Designing a minibinder against a phosphotransferase enzyme IIA component

The target was the glucose-specific phosphotransferase enzyme IIA component from Megamonas.

Target sequence: MGLFSKLFSSGEKNFVSPMTGKVIAMENVPDPAFAQKMMGEGCGIDLSDGTIVAPFDAEVTAAYPTGHAFGLKSEEDGTEILIHIGIDTVDLEGEGFDTNIRKGDKVKQGDVLVVVDLDIVRQAGKSLVSPIAFTGNEKVEVFKIGQNVIAGEKGLLNYE

Starting binder sequence: SEEEKRKIIKRLNELLEEIEKFLDKMGDDLEKLKKLEEMMMEFLKEMRKHFPILTKEERKKLTEKFKGIYEREEKVYEKVEKKLQ

This is the structural model for those sequences.
Amino acid sequence: MGLFSKLFSSGEKNFVSPMTGKVIAMENVPDPAFAQKMMGEGCGIDLSDGTIVAPFDAEVTAAYPTGHAFGLKSEEDGTEILIHIGIDTVDLEGEGFDTNIRKGDKVKQGDVLVVVDLDIVRQAGKSLVSPIAFTGNEKVEVFKIGQNVIAGEKGLLNYE
Amino acid sequence: SEEEKRKIIKRLNELLEEIEKFLDKMGDDLEKLKKLEEMMMEFLKEMRKHFPILTKEERKKLTEKFKGIYEREEKVYEKVEKKLQ
């Protein structure tokens, strides 16, 4: 409980950024449910590239024909996350989202989940701020708020 | 499917209605506060599971209703906390 708890903690989780862009604090995601953490802790990424990857080895627990969101369950520790690409992007009915991922699939860290045409999203007037929510109520520490990250990059966040 | 989505939204609204009815009757009892929080967590679990299929208007309505419930729960929590002191 004192000094030794840090020596024997589980250590840093094996998580890479699923997205490329500017890291946005969750409270600044332009959807009240995410911003108020109803969906859990995490952050947003304001996308600058359309390739979205798995942040850890996972089973896909949810995938949508529209390709705008993915539920993943970590094979390492059972952590569940929601990756939601843009805001209100369900309205695009899959236009601009190219994916072959289905519920039940197994993915490895870094595997492509979807390729998104960012211009189609912008032209539809939708935000590209894309939340990553830890839906099991994990505590999340985000390290790079206000900075840019690249899909597959380590050091975006840690969780417990 | 359209039918599955309608059932999901109906389920979400039924959960919120049950919470609101419970809030109307519960008073400031610790056991009732614990039950309220369990009901709120059940709603959140279902909301999180299905959130990506909801339209902007559906999300707005559900989020606003839950925010109102949360604000009422905070007031009950404060009353219960006072009684335990």

Every structure and every verdict on binding below came from computation, not from experiment.

Round 1 made K56Q+T63R in the binder, and the calculation strongly disfavored it. In helix 3, K56 had rested against the target's D88, and T63 against its P32 and M38. The variant could not be placed reliably on the target. Arginine may have been too long for the space threonine occupied, but the two mutations were not separated.

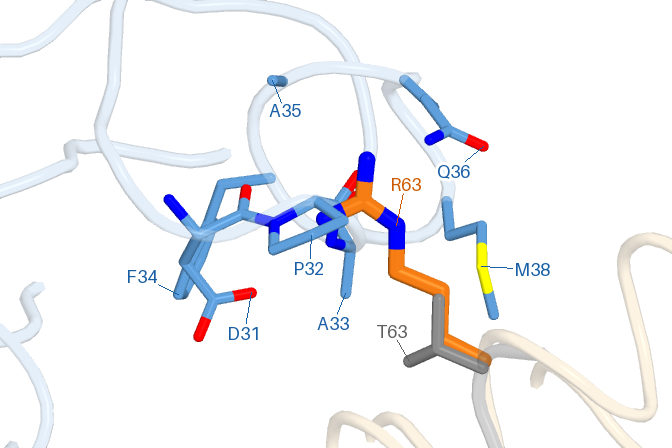
T63R near target P32, A33 and M38, with the variant overlaid on the earlier pose (old side chain gray, new one orange, target residues blue). Only one of the repeated predictions is pictured each time, with dashes for its possible hydrogen bonds; a bond that most other predictions lack is treated as absent in the text.

In round 2, L44F was predicted to bind much more weakly than the starting design, still the running best. Leucine and phenylalanine at this helix 2 position both lay against the target's M38, so the contacts did not explain the loss. Possibly the rigid ring fitted less comfortably there.

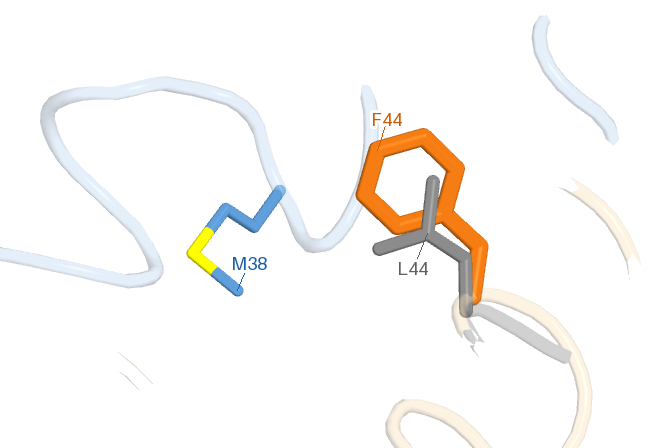
L44F beside target M38.

Round 3 tried M41H+R48V+P52F, which was computed to be highly unfavorable. M41 had only grazed the target's N137, but the other two helix 2 residues were central. R48 had hydrogen-bonded to the target's N137 and to the backbone of its M38 and T135. P52 had nestled against target Y64, A69, L82 and H84. No dependable binding mode remained. Valine cannot make side-chain hydrogen bonds and phenylalanine is much larger than proline, so either could have contributed.

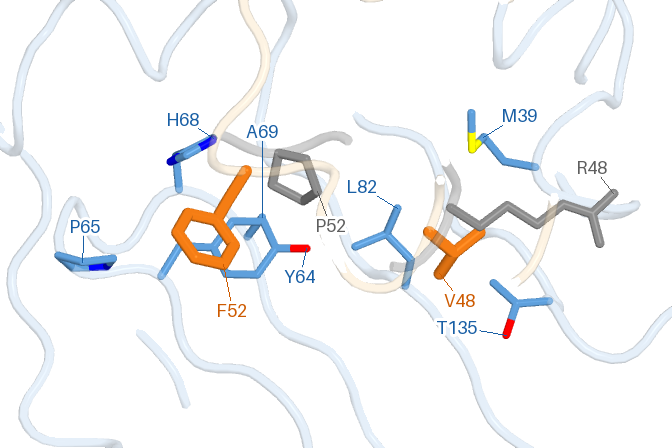
P52F and R48V with target M39, Y64, H68, L82 and T135.

R48N+K49Y+L54F, in round 4, was expected to hurt badly and left the binder's placement uncertain. K49 had only brushed the target's Y64, and the loop residue L54 its V90. Asparagine is polar but probably too short to reach arginine's partners, although the added rings might also have interfered.

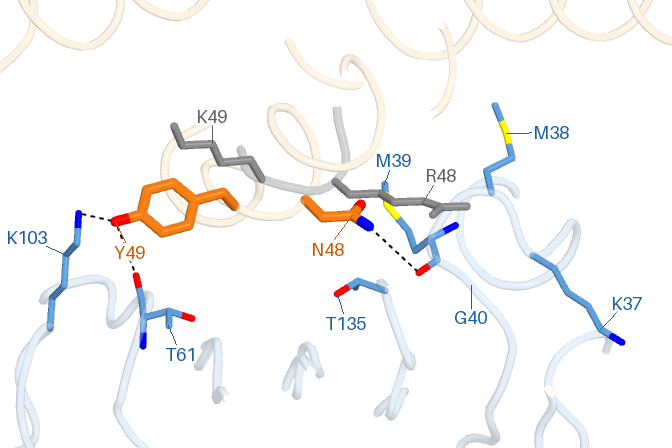
R48N and K49Y with target M38, M39, T61 and T135.

Round 5 tested L54K alone, and it was heavily disfavored by the calculation. No convincing complex formed, which leucine's faint contact with target V90 could not explain. One inference was that the loop needed a nonpolar side chain here to hold its shape.

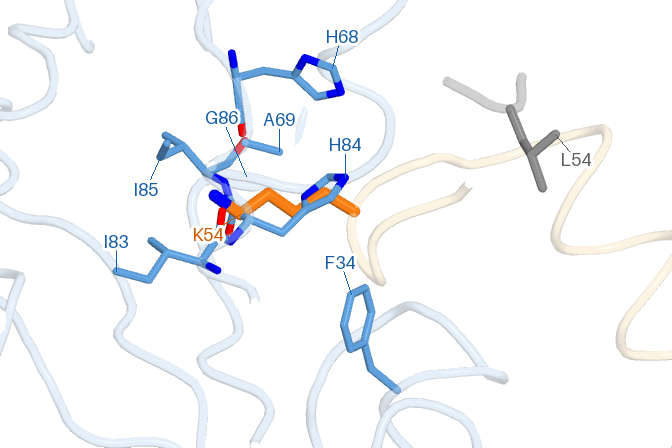
L54K overlaid on the earlier pose, with target F34, H68 and H84.

With M47F+K56G, the round 6 design was predicted to bind more tightly. In helix 2, M47 had leaned on the target's M38 alone, whereas F47 covered its A33, M38 and M39, a nonpolar patch well suited to a broad ring. Glycine at 56 gave up most of lysine's contact with target D88. This round could not divide the credit, and both mutations entered the running best.

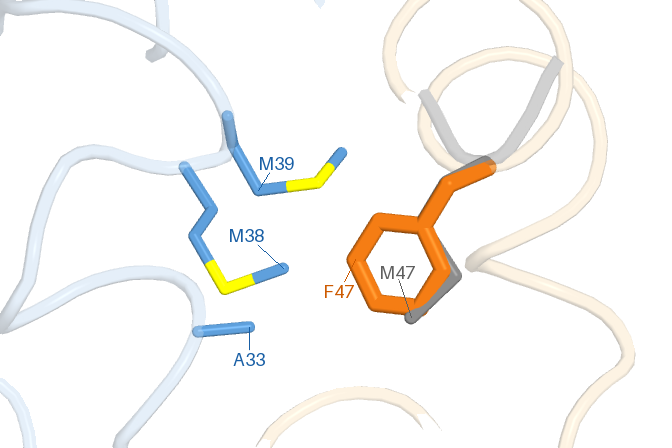
M47F with target A33, M38 and M39.

Round 7 added L54M, which was computed to be favorable and was carried forward. Like leucine, methionine scarcely reached the target's V90, so the contacts offered no explanation. A flexible, uncharged side chain may have suited the binder's loop in a way that lysine had not.

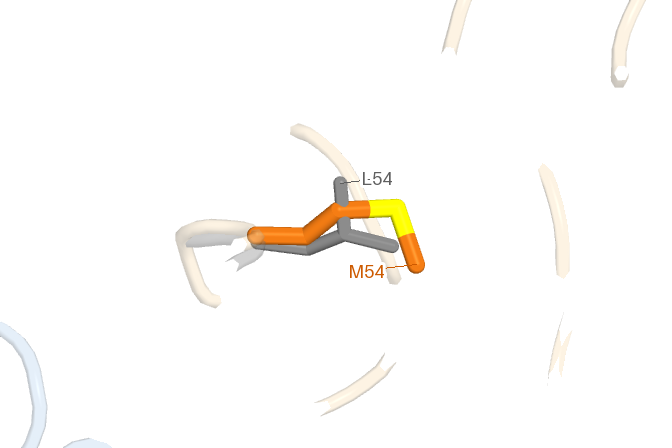
L54M, with no target residue near enough to be drawn.

In round 8, T63V left predicted binding essentially unchanged and was not kept. Threonine had contacted the target's P32, A33 and M38, and valine retained P32 and M38. The two side chains have nearly the same shape, which suggested that threonine's hydroxyl mattered little.

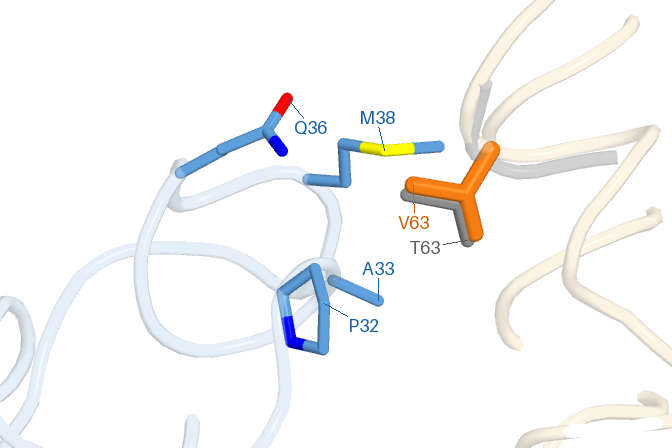
T63V with target P32, A33, Q36 and M38.

The pair in round 9, G56K+T63V, was expected to hurt. The restored lysine again lay against target D88, while V63 only skimmed target P32, A33 and M38. Because T63V alone had been neutral, the comparison pointed to G56K. Glycine perhaps let helix 3 settle closer, and a lysine beside an aspartate was evidently no guarantee of a gain.

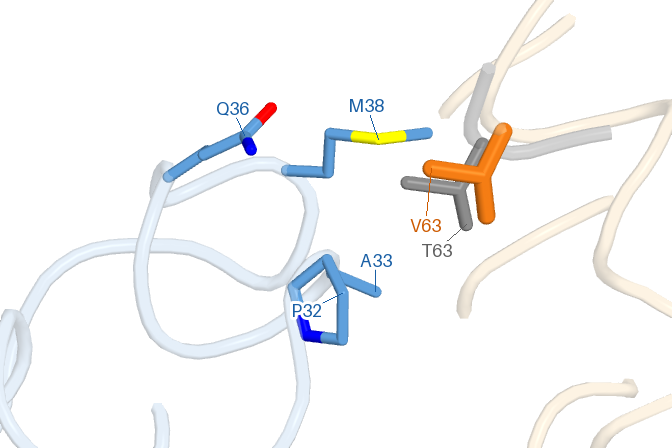
T63V in the double mutant, with target P32, A33, Q36 and M38.

Round 10 introduced P52S+I53F+T63M, and the variant was predicted to bind far more weakly. P52 had fitted against the target's Y64, A69 and L82, I53 against its Y64, and T63 against the patch around its P32. The variant had no trustworthy pose. Serine offers less nonpolar surface than proline and the other mutations added bulk, but no single cause could be assigned.

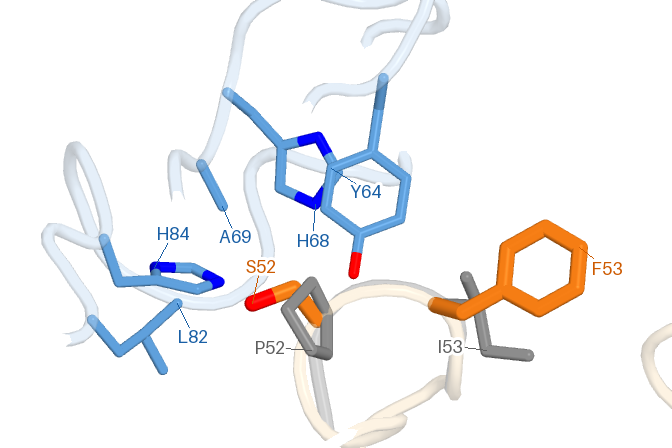
P52S and I53F with target Y64, H68, A69, L82 and H84.

T63V+K67A+Y70K, all in helix 3, was favored by the calculation in round 11 and joined the running best. V63 sat against the target's P32 and M38. Shortening K67 to alanine removed most of its contact with target Q36, and position 70 had no persistent target contact before or after. Since T63V alone had made no difference, the gain presumably involved K67A, Y70K or the combination, though the contacts did not show how.

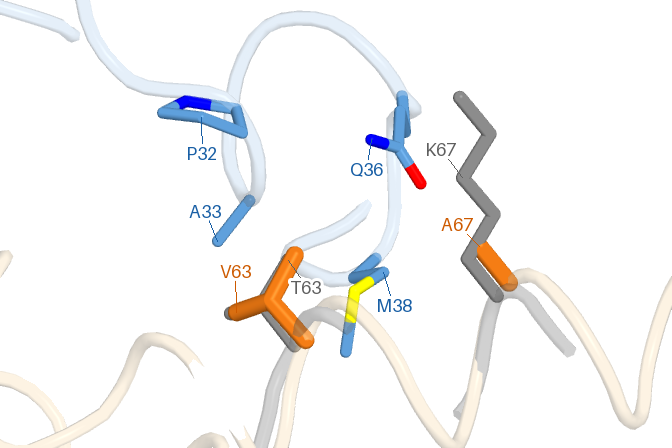
T63V and K67A with target P32, A33, Q36 and M38.

Round 12 made L44F+F51K, which was computed to be very unfavorable, with no reliable bound arrangement. F51 had lain among the target's A33, F34, M39 and H84, and burying a charge on that largely nonpolar surface would probably be costly. However, L44F beside target M38 had already been strongly disfavored alone, so the share due to F51K was unknown.

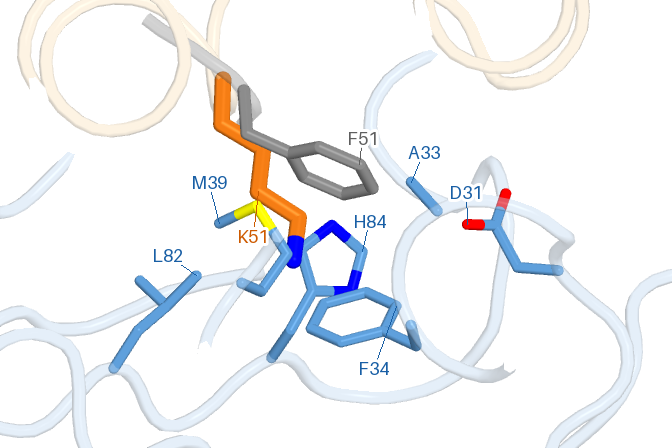
F51K overlaid on the earlier pose, with target A33, F34, M39 and H84.

For P52Q+I53F, in round 13, the prediction was much weaker binding. Glutamine hydrogen-bonded to the target's H68 and H84 and still touched its Y64, but lost proline's contacts with its A69 and L82. F53 did not keep isoleucine's hold on target Y64. Other contacts also disappeared, including binder F51 with target H84 and a backbone hydrogen bond from binder G56 to target D88. The new polar interactions apparently could not make up for a poorer fit.

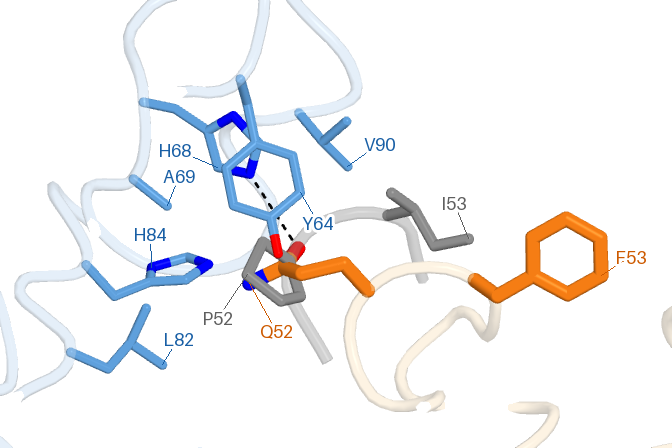
P52Q and I53F with target Y64, H68, A69, L82 and H84.

Round 14 tested L44I+P52E, which the calculation disfavored. I44 kept only a glancing contact with target M38. Glutamate, like glutamine, hydrogen-bonded to the target's H68 and H84 while leaving its A69 and L82. Some contacts appeared, such as binder F43 with target M38, but binder R48 lost target N137 and binder I53 lost target Y64. Looser packing at either mutated site could have been responsible.

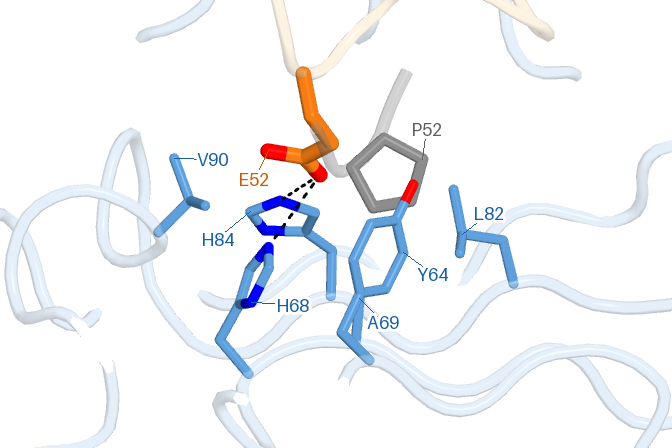
P52E with target Y64, H68, A69, L82 and H84.

In round 15, L44F+F47N+F51R was expected to hurt severely. The three original helix 2 residues had together covered the target's A33, F34, M38 and M39, and the variant found no credible place to bind. Offering polar and charged groups to that nonpolar patch was a likely cause, on top of the already disfavored L44F.

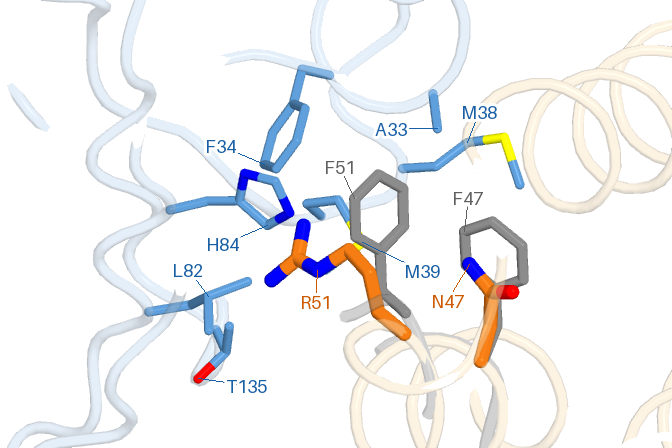
F51R and F47N overlaid on the earlier pose, with target A33, F34, M38 and M39.

Round 16 brought K49F+F51I+R59K, which was strongly disfavored by the calculation. Position 49 stayed at the fringe of target Y64. Isoleucine at 51 held only target M39, where the ring had also reached A33, F34 and H84. In helix 3, R59 had formed salt bridges with target D31 and D88, whereas lysine bridged only to D31 and lay against target A33. The swaps at 51 and 59 preserved chemical class but lost reach, which plausibly explained the result.

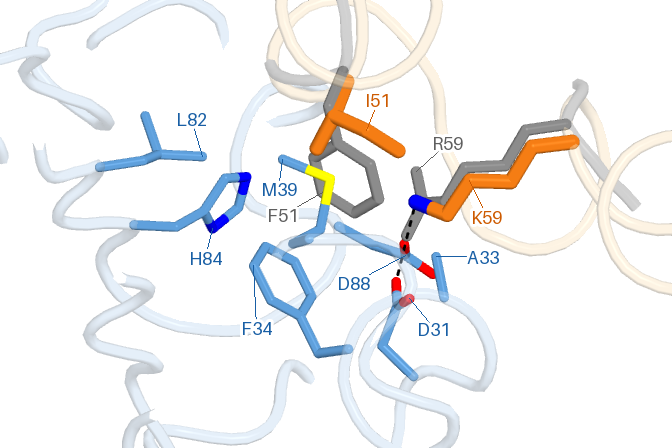
F51I and R59K with target D31, A33, F34, M39, H84 and D88.

P52Y+T55Y+R59Y, in round 17, was computed to be highly unfavorable. Y52 met the target's A62 and Y64 but not its A69 and L82. Loop position 55, previously in light contact only, now pressed on target Y64 and V90, while Y59 lost arginine's salt bridges. The whole binder shifted, and its F47 and F51 came away from target A33. The bulky rings seemed to gain contacts at the expense of the central ones.

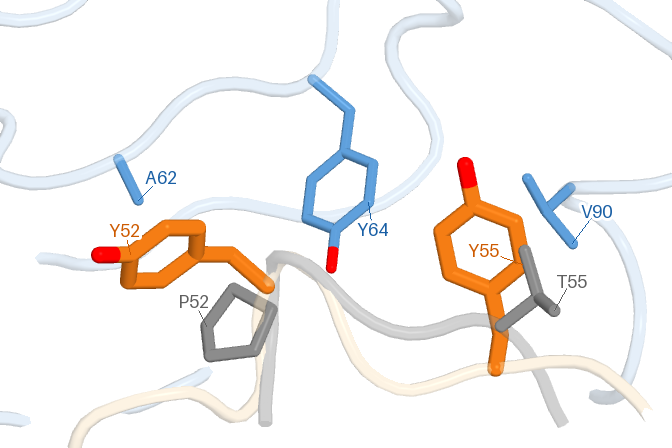
P52Y and T55Y with target A62, Y64 and V90, with the old binder overlaid on the new pose.

The best design overall came from round 11. It carried M47F+L54M+K56G+T63V+K67A+Y70K, had a confidently modelled interface, and was predicted to bind far more tightly than the start.

Final binder sequence: SEEEKRKIIKRLNELLEEIEKFLDKMGDDLEKLKKLEEMMMEFLKEFRKHFPIMTGEERKKLVEKFAGIKEREEKVYEKVEKKLQ

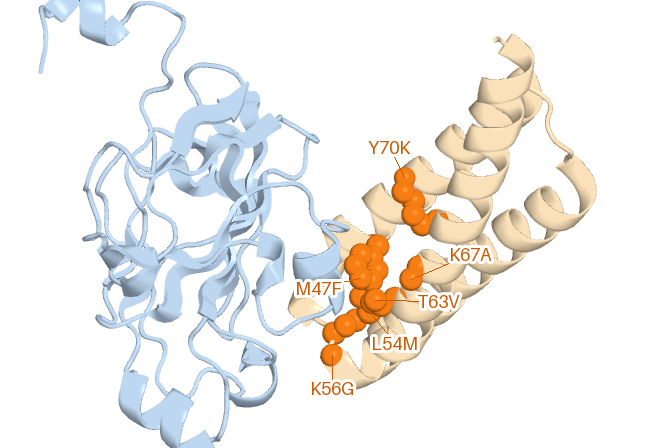
The whole final complex, with the target pale blue, the binder pale orange and the side chains that differ from the start as orange spheres.

Taken together, the predictions favored a binder that covered the target's nonpolar patch of P32, A33, F34, M38 and M39 with phenylalanines at 47 and 51, leucine at 44, a compact valine or threonine at 63, and the unvaried F66. Beside these, they favored proline at 52, fitted against target Y64, A69 and L82 with its backbone hydrogen-bonded to target H68, and isoleucine at 53. Long arginines supplied the polar anchors: R48 to target N137 and the backbone of target M38 and T135, and R59 to target D31 and D88. Methionine was preferred at 54 and glycine at 56, while A67 and K70 were favored only as part of a group.

The clearest things to avoid were phenylalanine at 44 and lysine at 54, each disfavored alone. On the less direct evidence of combined mutations, the predictions also went against polar or charged residues at 47 and 51, isoleucine at 51, phenylalanine at 53, long side chains at 63, and replacement of P52 or either anchoring arginine.